Q: The target is a DUF1273 domain-containing protein from Clostridia: MITCTFAGHREVFGSCTQKIENALETLIENEDTLYCYVGGMGEFDGFSAAAVRNLKRKYPNKEIRLTLVLPYMQQKLNEYKEYYETSFDDILIPAELAEIHYKRAIPARNRWLVDNSDYLIAMVWRDFGGAYTTLRYAQKQGKKIILLER

The starting nanobody, numbered sequentially along its chain, is: QVQLVESGGGSVQAGGSLRLSCAASGSTFSIYTTGWFRQAPGKEREGVAALLTRFGITYYADSVKGRFTVSLDNAKNTVYLQMNSLKPEDTALYYCAASTDIILLFRTASRYQYWGQGTQVTVSA

Co-folded model of the target and the binder:
């Protein structure tokens, strides 16, 4: 079993879904189970989720799971309930984040994603911002990192 | 450690009512989601209802909406499932389950760490 999360800059141009798919395919060559965690609904998170869904369709005999991990309750979950129920295998707010102040919640969620994953698939081309911070944290924690080119 | 004990099951005729109880003991402060599941003979276990304990938010399966109600008694650490207008298809072994996480897709049984033993509900025609 392999666990994977994702980090990339919000202003990613062009589709990177295929690059993410290729990276995920290398992880499952000799594995039947892949659990993927995505955070927010930024563009890179959207491409990452799409890549995981493509793998689920391509490999129906493998256990491929897509979990949305939120830092706090969000109103849009109620407004678009059916979409979220059909788009993810699971949606959770980890207990560690439930009482945390909202200004600290997103960085803490990003650390949770890294801490609960074997691999980080990253598309980071700036040396600042949330995706860069997540990458640096993953490097500090000794996680396996797959860096994608723009 | 959390322990869950269901009670209140039994036999009732169609159209009747039952109230199930799920009494929690131990480290109950850490529980953020309580769910009710049921399993009929020869069928897969299914999520019936859930309560996000600290937020008071409830979820229901479509098959039970308007008939079942989840409530919490904080003083007794007990979650109730009020079941009204019962039908023969509601016959099942009912489980309560609890999670230390906030579970937004309440039917995902693998996210619940603690489970009760189950209580039988039988609804005769």
């Amino acid at each position: 079993m392999i666990t994977c999360t994702f980090a990339g800059h919000r202003e990613v141009f062009g589709s990177c879904t295929q690059k993410i798919e290729n990276a995920l395919e290398t992880l499952i060559e000799n594995e039947d189970t892949l659990y993927c965690y995505v955070g927010g609904m930024g563009e890179f998170d959207g491409f990452s989720a799409a890549a995981v869904r493509n793998l689920k369709r391509k490999y129906p005999n493998k256990e491929i799971r897509l979990t949305l991990v939120l830092p706090y309750m969000q109103q849009k979950l109620n407004e678009y309930k059916e979409y979220y129920e059909t788009s993810f295998d699971d949606i959770l707010i980890p207990a560690e984040l439930a009482e945390i102040h909202y200004k600290r919640a997103i960085p803490a969620r990003n650390r949770w994603l890294v801490d609960n994953s074997d691999y980080l698939i990253a598309m980071v081309w700036r040396d600042f911002g949330g995706a860069y911070t997540t990458l640096r944290y993953a490097q500090k924690q000794g996680k396996k990192i797959i860096l994608l080119e723009r | 450690q959390v322990q869950l004990v269901e009670s209140g099951g039994g036999s009732v005729q169609a159209g009747g009512s039952l109230r199930l109880s799920c009494a929690a003991s131990g480290s109950t402060f850490s529980i953020y989601t309580t769910g009710w599941f049921r399993q009929a003979p020869g069928k897969e276990r299914e999520g019936v209802a859930a309560l996000l304990t600290r937020f008071g938010i409830t979820y229901y399966a479509d098959s039970v909406k308007g008939r079942f109600t989840v409530s919490l008694d904080n003083a007794k650490n007990t979650v109730y499932l009020q079941m009204n207008s019962l039908k023969p298809e509601d016959t099942a072994l009912y489980y309560c389950a609890a999670s230390t996480d906030i579970i937004l897709l309440f039917r995902t049984a693998s996210r619940y760490q603690y489970w009760g033993q189950g209580t039988q509900v039988t609804v005769s025609a």

A: All structures and binding effects described here are predictions, not measurements.

Q: The binder's L104, in CDR3, packs against target M73, I91 and I93 and hydrogen-bonds to I91, backbone to backbone. Would L104V count as affinity-maturing?

A: No, it erodes predicted affinity, and no reliable binding pose emerges. Valine may be too short to fill this hydrophobic patch.

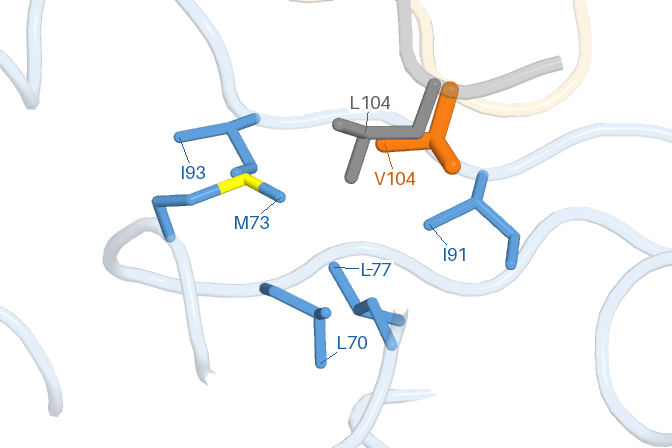
L104V near target M73, I91 and I93, with the old side chain gray, the new one orange and target residues blue. Throughout, dashed lines are the polar contacts of just the one model drawn; only those that persist from model to model count as bonds in the text.

Q: R54 in CDR2 forms a salt bridge with target E99. In CDR3, L105 rests on target E85, D90 and I91, while R111 hydrogen-bonds to T67 and pairs with D90. Does R54L/L105V/R111N make a weaker binder?

A: Yes, weaker by prediction, with an uncertain pose. Removing both arginines from an acidic surface could explain it, but no single replacement can be blamed.

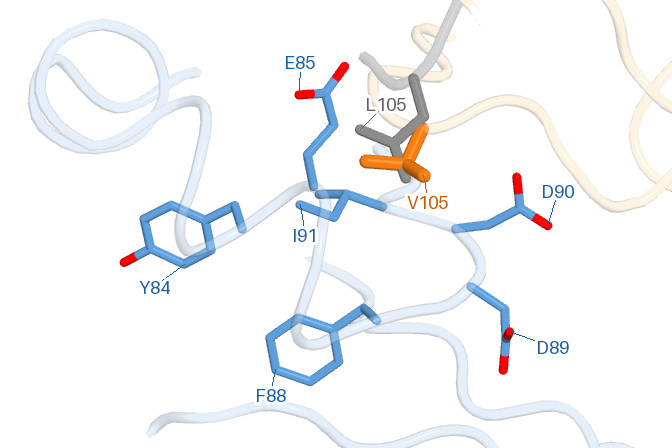
L105V beside target E85, D90 and I91.

Q: T34 in CDR1 has no steady target contact, I102 in CDR3 packs and backbone-pairs with target I93, and L104 covers the M73 patch. Would switching to T34F/I102V/L104I improve our hit?

A: Yes, a large predicted improvement, and all three carry forward. The backbone bonds persist, I104 touches target L77 instead of I93, and binder D101 gains packing on P94. F34 still lacks steady contact. Valine and isoleucine favor extended backbones and might steady the pairing, though the credit belongs to the set.

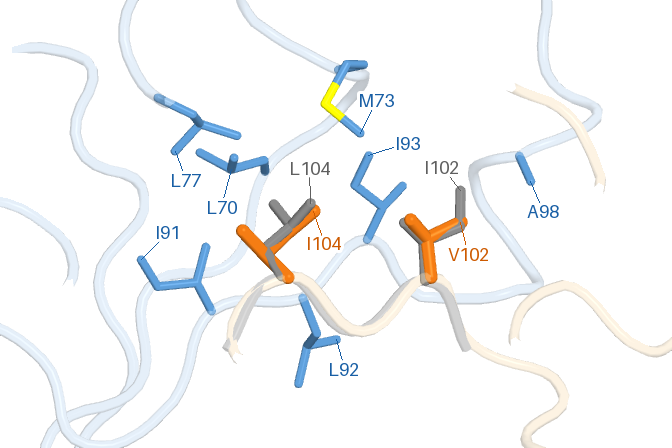
L104I and I102V near target M73, L77, I91 and I93.

Q: V102 now lies against target I93. Could V102Y weaken the interaction?

A: Unlikely; it should stay similar, so valine remains. Tyrosine keeps the I93 contacts and reaches target A98, while binder Y32 shifts from A98 to A95 and R54 loses its E99 salt bridge. Gains and losses may cancel.

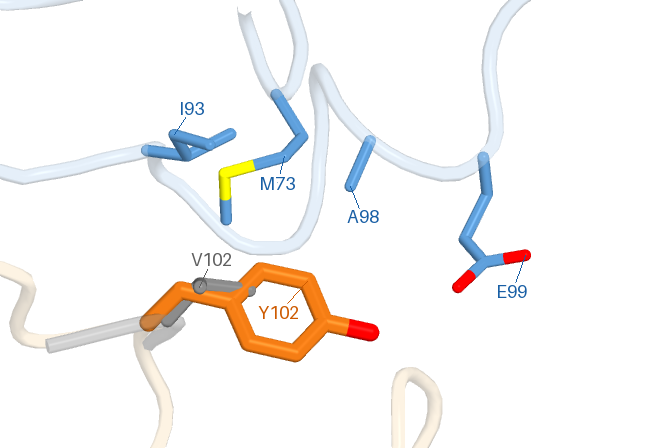
V102Y near target I93, A98 and E99.

Q: D101 in CDR3 touches target P94 and hydrogen-bonds to the A95 backbone, close to the like-charged E96. Would D101E mature affinity?

A: No, predicted affinity falls sharply, and the binder cannot be placed with confidence. The charge is the same, so the extra length probably spoils the hydrogen-bond geometry.

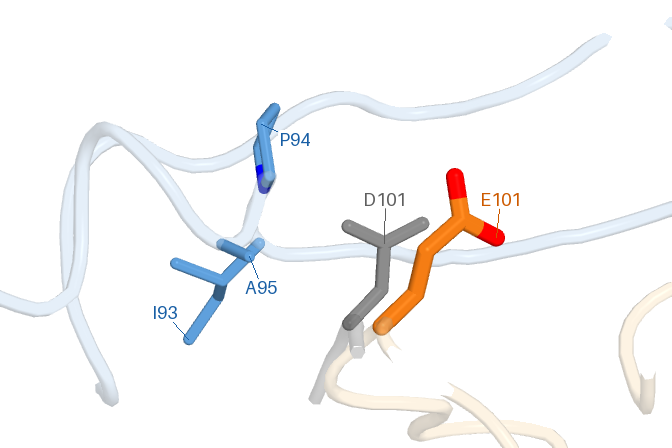
D101E beside target P94 and A95.

Q: L52 in CDR2 only grazes target M73. Does L52H make a weaker binder?

A: Yes, much weaker in the prediction, with no dependable pose. So slight a contact doesn't explain that; leucine may support the binder's own loops.

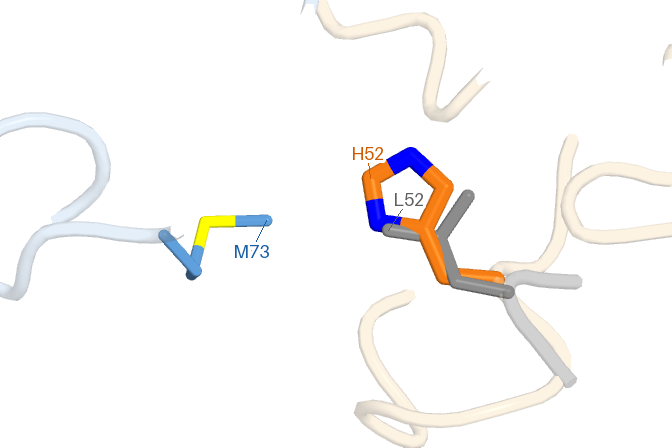
L52H near target M73.

Q: L105 sits against target E85, D90 and I91. Would L105F improve on the best design so far?

A: No, it is a major predicted setback, leaving the pose unresolved. A rigid ring may not fit where the branched leucine does.

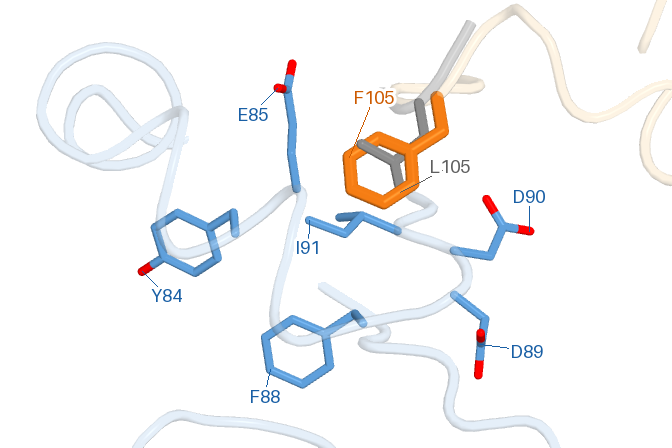
L105F among target E85, D90 and I91.

Q: T100 in CDR3 brushes target A95. Could T100K weaken the interaction?

A: Unlikely; it should strengthen it, and K100 is kept. Lysine also just brushes A95, so contacts don't account for the gain. Positive charge may suit the target's nearby E96 and E99.

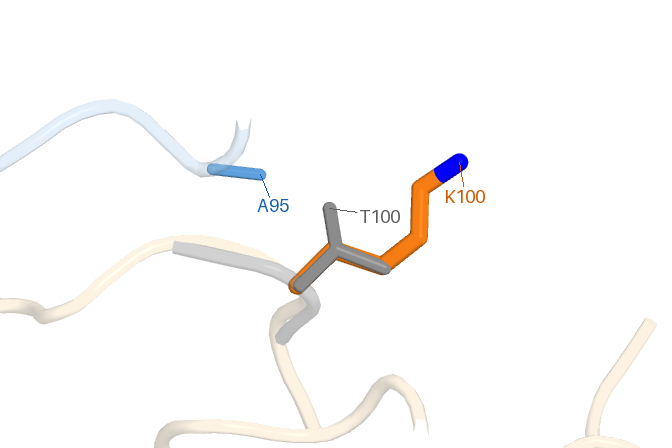
T100K beside target A95.

Q: L105's target contacts include the acidic E85 and D90. Would L105R be affinity-maturing?

A: No, it severely erodes predicted affinity, and no convincing complex forms in the model. Nonpolar packing against I91 seems to matter more here than matching charge.

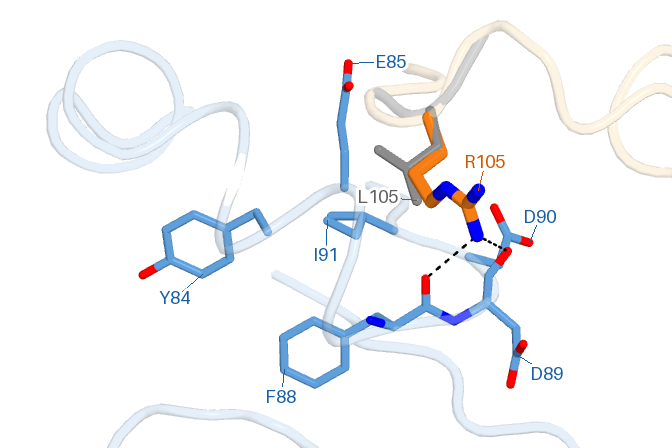
L105R near target E85, D90 and I91.

Q: F55 in CDR2 leans on target M73. Does F55Y make a weaker binder?

A: No, a stronger one is predicted, and Y55 joins the best design so far. The ring still packs on M73, as aromatics often do with methionine. No new contact explains the benefit of the hydroxyl.

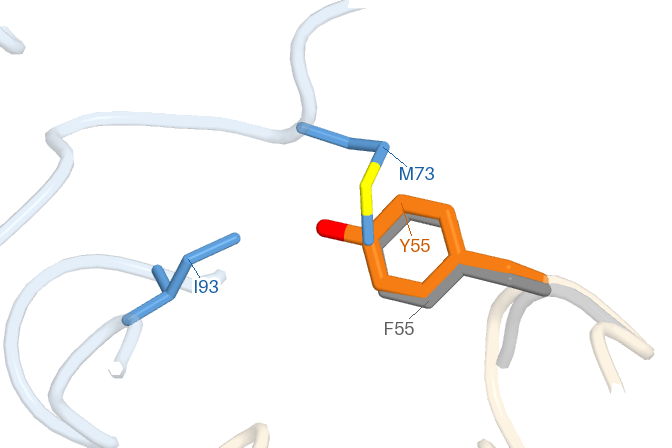
F55Y beside target M73 and I93.

Q: In CDR3, I104 touches target M73, L77 and I91, L105 touches E85, D90 and I91, and T108 rests on D90. Would adopting I104P/L105W/T108K improve our hit?

A: No, the prediction is a severe setback with no trustworthy pose. Proline lacks the amide hydrogen used in backbone pairing, which could disrupt the link to I91, but the other replacements may contribute.

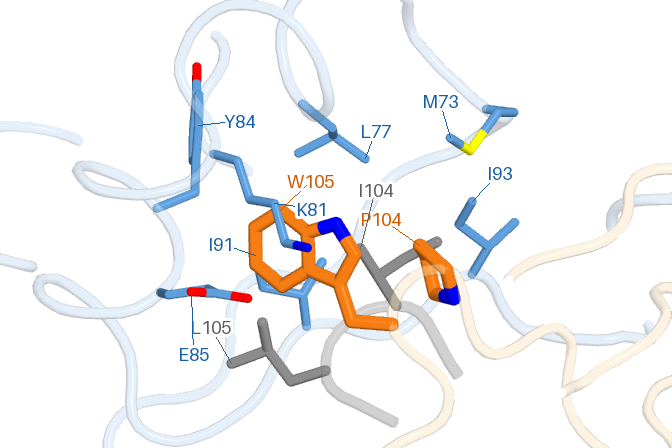
L105W and I104P near target M73, L77, E85 and I91.

Q: Could L105N, putting a polar group where leucine meets target E85, D90 and I91, weaken the interaction?

A: Yes, it likely weakens it greatly. Asparagine hydrogen-bonds to the target backbone at F88 and D89 and still touches D90 and I91, but loses E85. Those bonds apparently cannot replace leucine's hydrophobic fit.

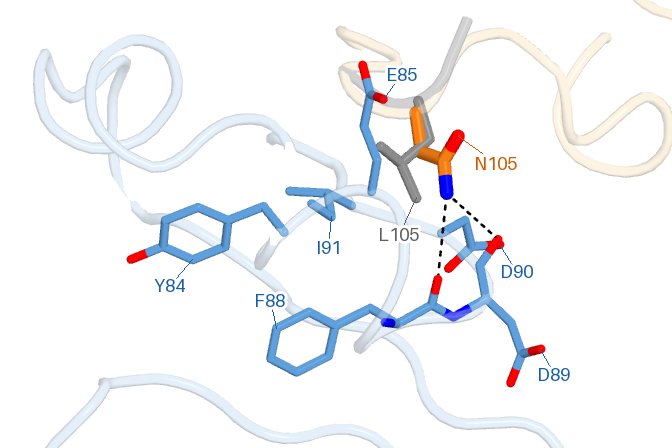
L105N among target F88, D89, D90 and I91.

Q: V102 meets target I93 through both side chain and backbone. Would V102A mature affinity?

A: No, predicted affinity stays about flat, and valine is retained. Alanine keeps the backbone bond but loses the packing, while binder Y55 and I104 pick up I93. With tyrosine also tolerated, the backbone seems to matter most here.

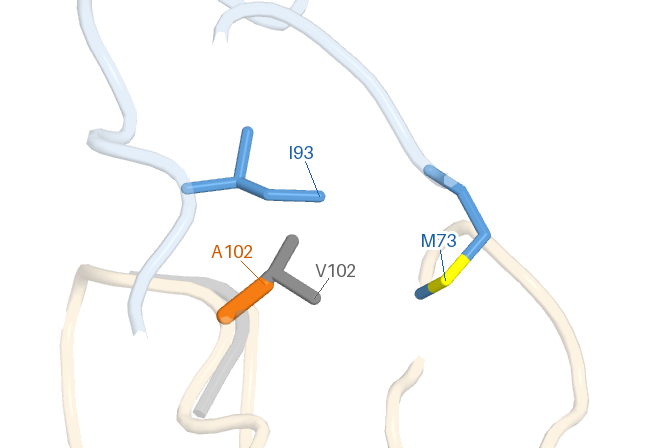
V102A near target M73 and I93.

Q: Y55 lies on target M73. Does Y55V make a weaker binder?

A: Yes, far weaker as modelled. Valine holds no steady target contact, probably lacking the reach and broad face of either aromatic ring.

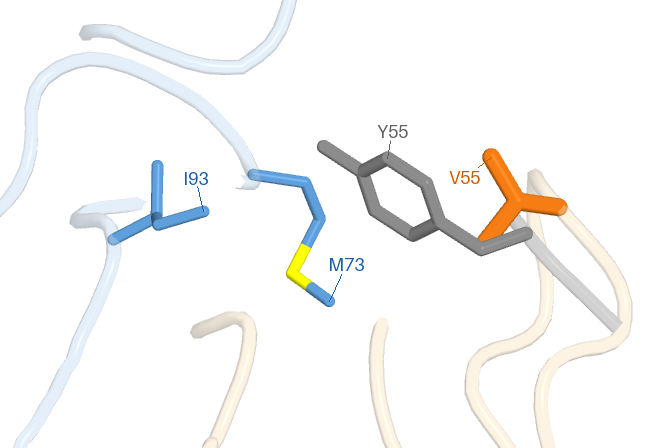
Y55V near target M73 and I93.

Q: R111 now packs on target D90 and L92, with a salt bridge to D90. Would R111H improve on the best design so far?

A: No, a large setback is predicted. Histidine hydrogen-bonds to target Y37 and D90 and touches T67, but the salt bridge goes, and binder Y32 and R54 lose their bonds to E99. A shorter, mostly neutral side chain seems a poor partner for D90.

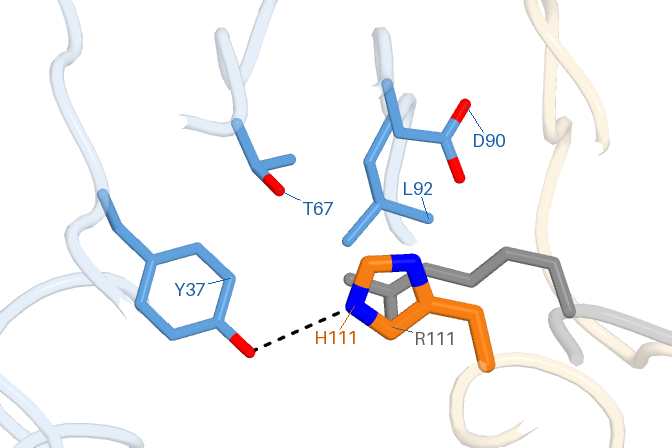
R111H among target Y37, T67, D90 and L92.

Q: D101 hydrogen-bonds to the target's A95 backbone, with E96 close by. Could D101L weaken the interaction?

A: Yes, it should weaken it considerably. Leucine merely skims target L92 through A95. The hydrogen bond appears to be worth more than relief from charge repulsion.

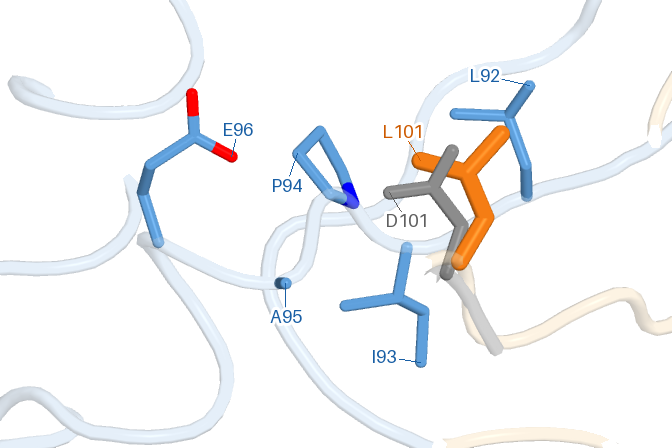
D101L along target L92, I93, P94 and A95.

Q: Y32 in CDR1 packs on target A98 and hydrogen-bonds to E99. Would Y32N be affinity-maturing?

A: Yes, it raises predicted affinity and carries forward. Asparagine hardly touches A98 and gives up the E99 bond, but binder R54 now packs on A98. The smaller residue may leave arginine room to settle.

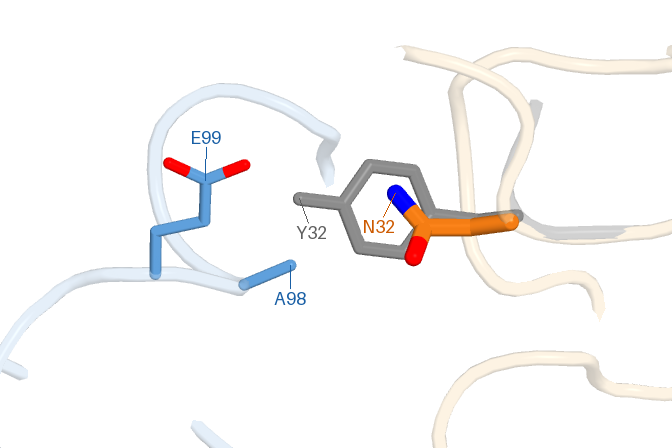
Y32N near target A98 and E99.

Q: L105 still contacts target E85, D90 and I91. Does L105W on its own make a weaker binder?

A: Yes, it is predicted to be weaker, so leucine stays. Tryptophan keeps E85 and I91 and reaches target K81 but leaves D90, suggesting that its bulk sits differently in a site suited to leucine.

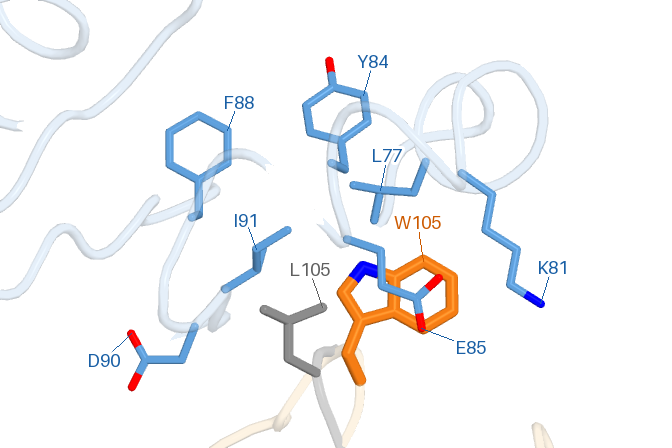
L105W among target K81, E85, D90 and I91.

Q: Which design is best overall?

A: The one carrying Y32N/T34F/F55Y/T100K/I102V/L104I, which has a confidently modelled interface and is predicted to bind far better than the start: QVQLVESGGGSVQAGGSLRLSCAASGSTFSINTFGWFRQAPGKEREGVAALLTRYGITYYADSVKGRFTVSLDNAKNTVYLQMNSLKPEDTALYYCAASKDVIILFRTASRYQYWGQGTQVTVSA

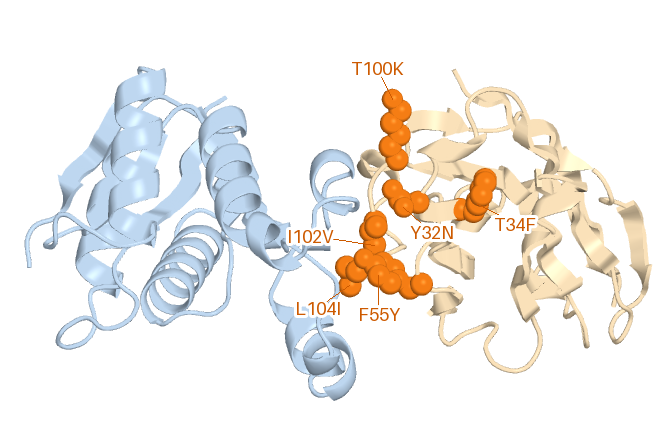
The final complex, with the target pale blue, the binder pale orange and the changed side chains as orange spheres.

Q: What does this target want from a binder?

A: The predictions favor a CDR3 whose positions 102 and 104 pair with the target backbone at I93 and I91. Position 102 tolerates small or large side chains, whereas 104 appears to need a hydrophobe bigger than valine, such as isoleucine, against target M73 and L77. Leucine suits 105; aromatic, charged and polar replacements all fare worse.

Around that core, the predictions favor aspartate at binder 101 for the target's A95 backbone, arginine at 111 for D90, and an aromatic at 55, preferably tyrosine, for M73. R54 pairs with target E99, though its value is never isolated. Lysine at 100 and asparagine at 32 help with little direct contact. Avoid lengthening D101 or making it nonpolar, shrinking Y55 to valine, or putting histidine at 52 or 111. New hydrogen bonds alone do not appear to repay lost packing or a lost salt bridge.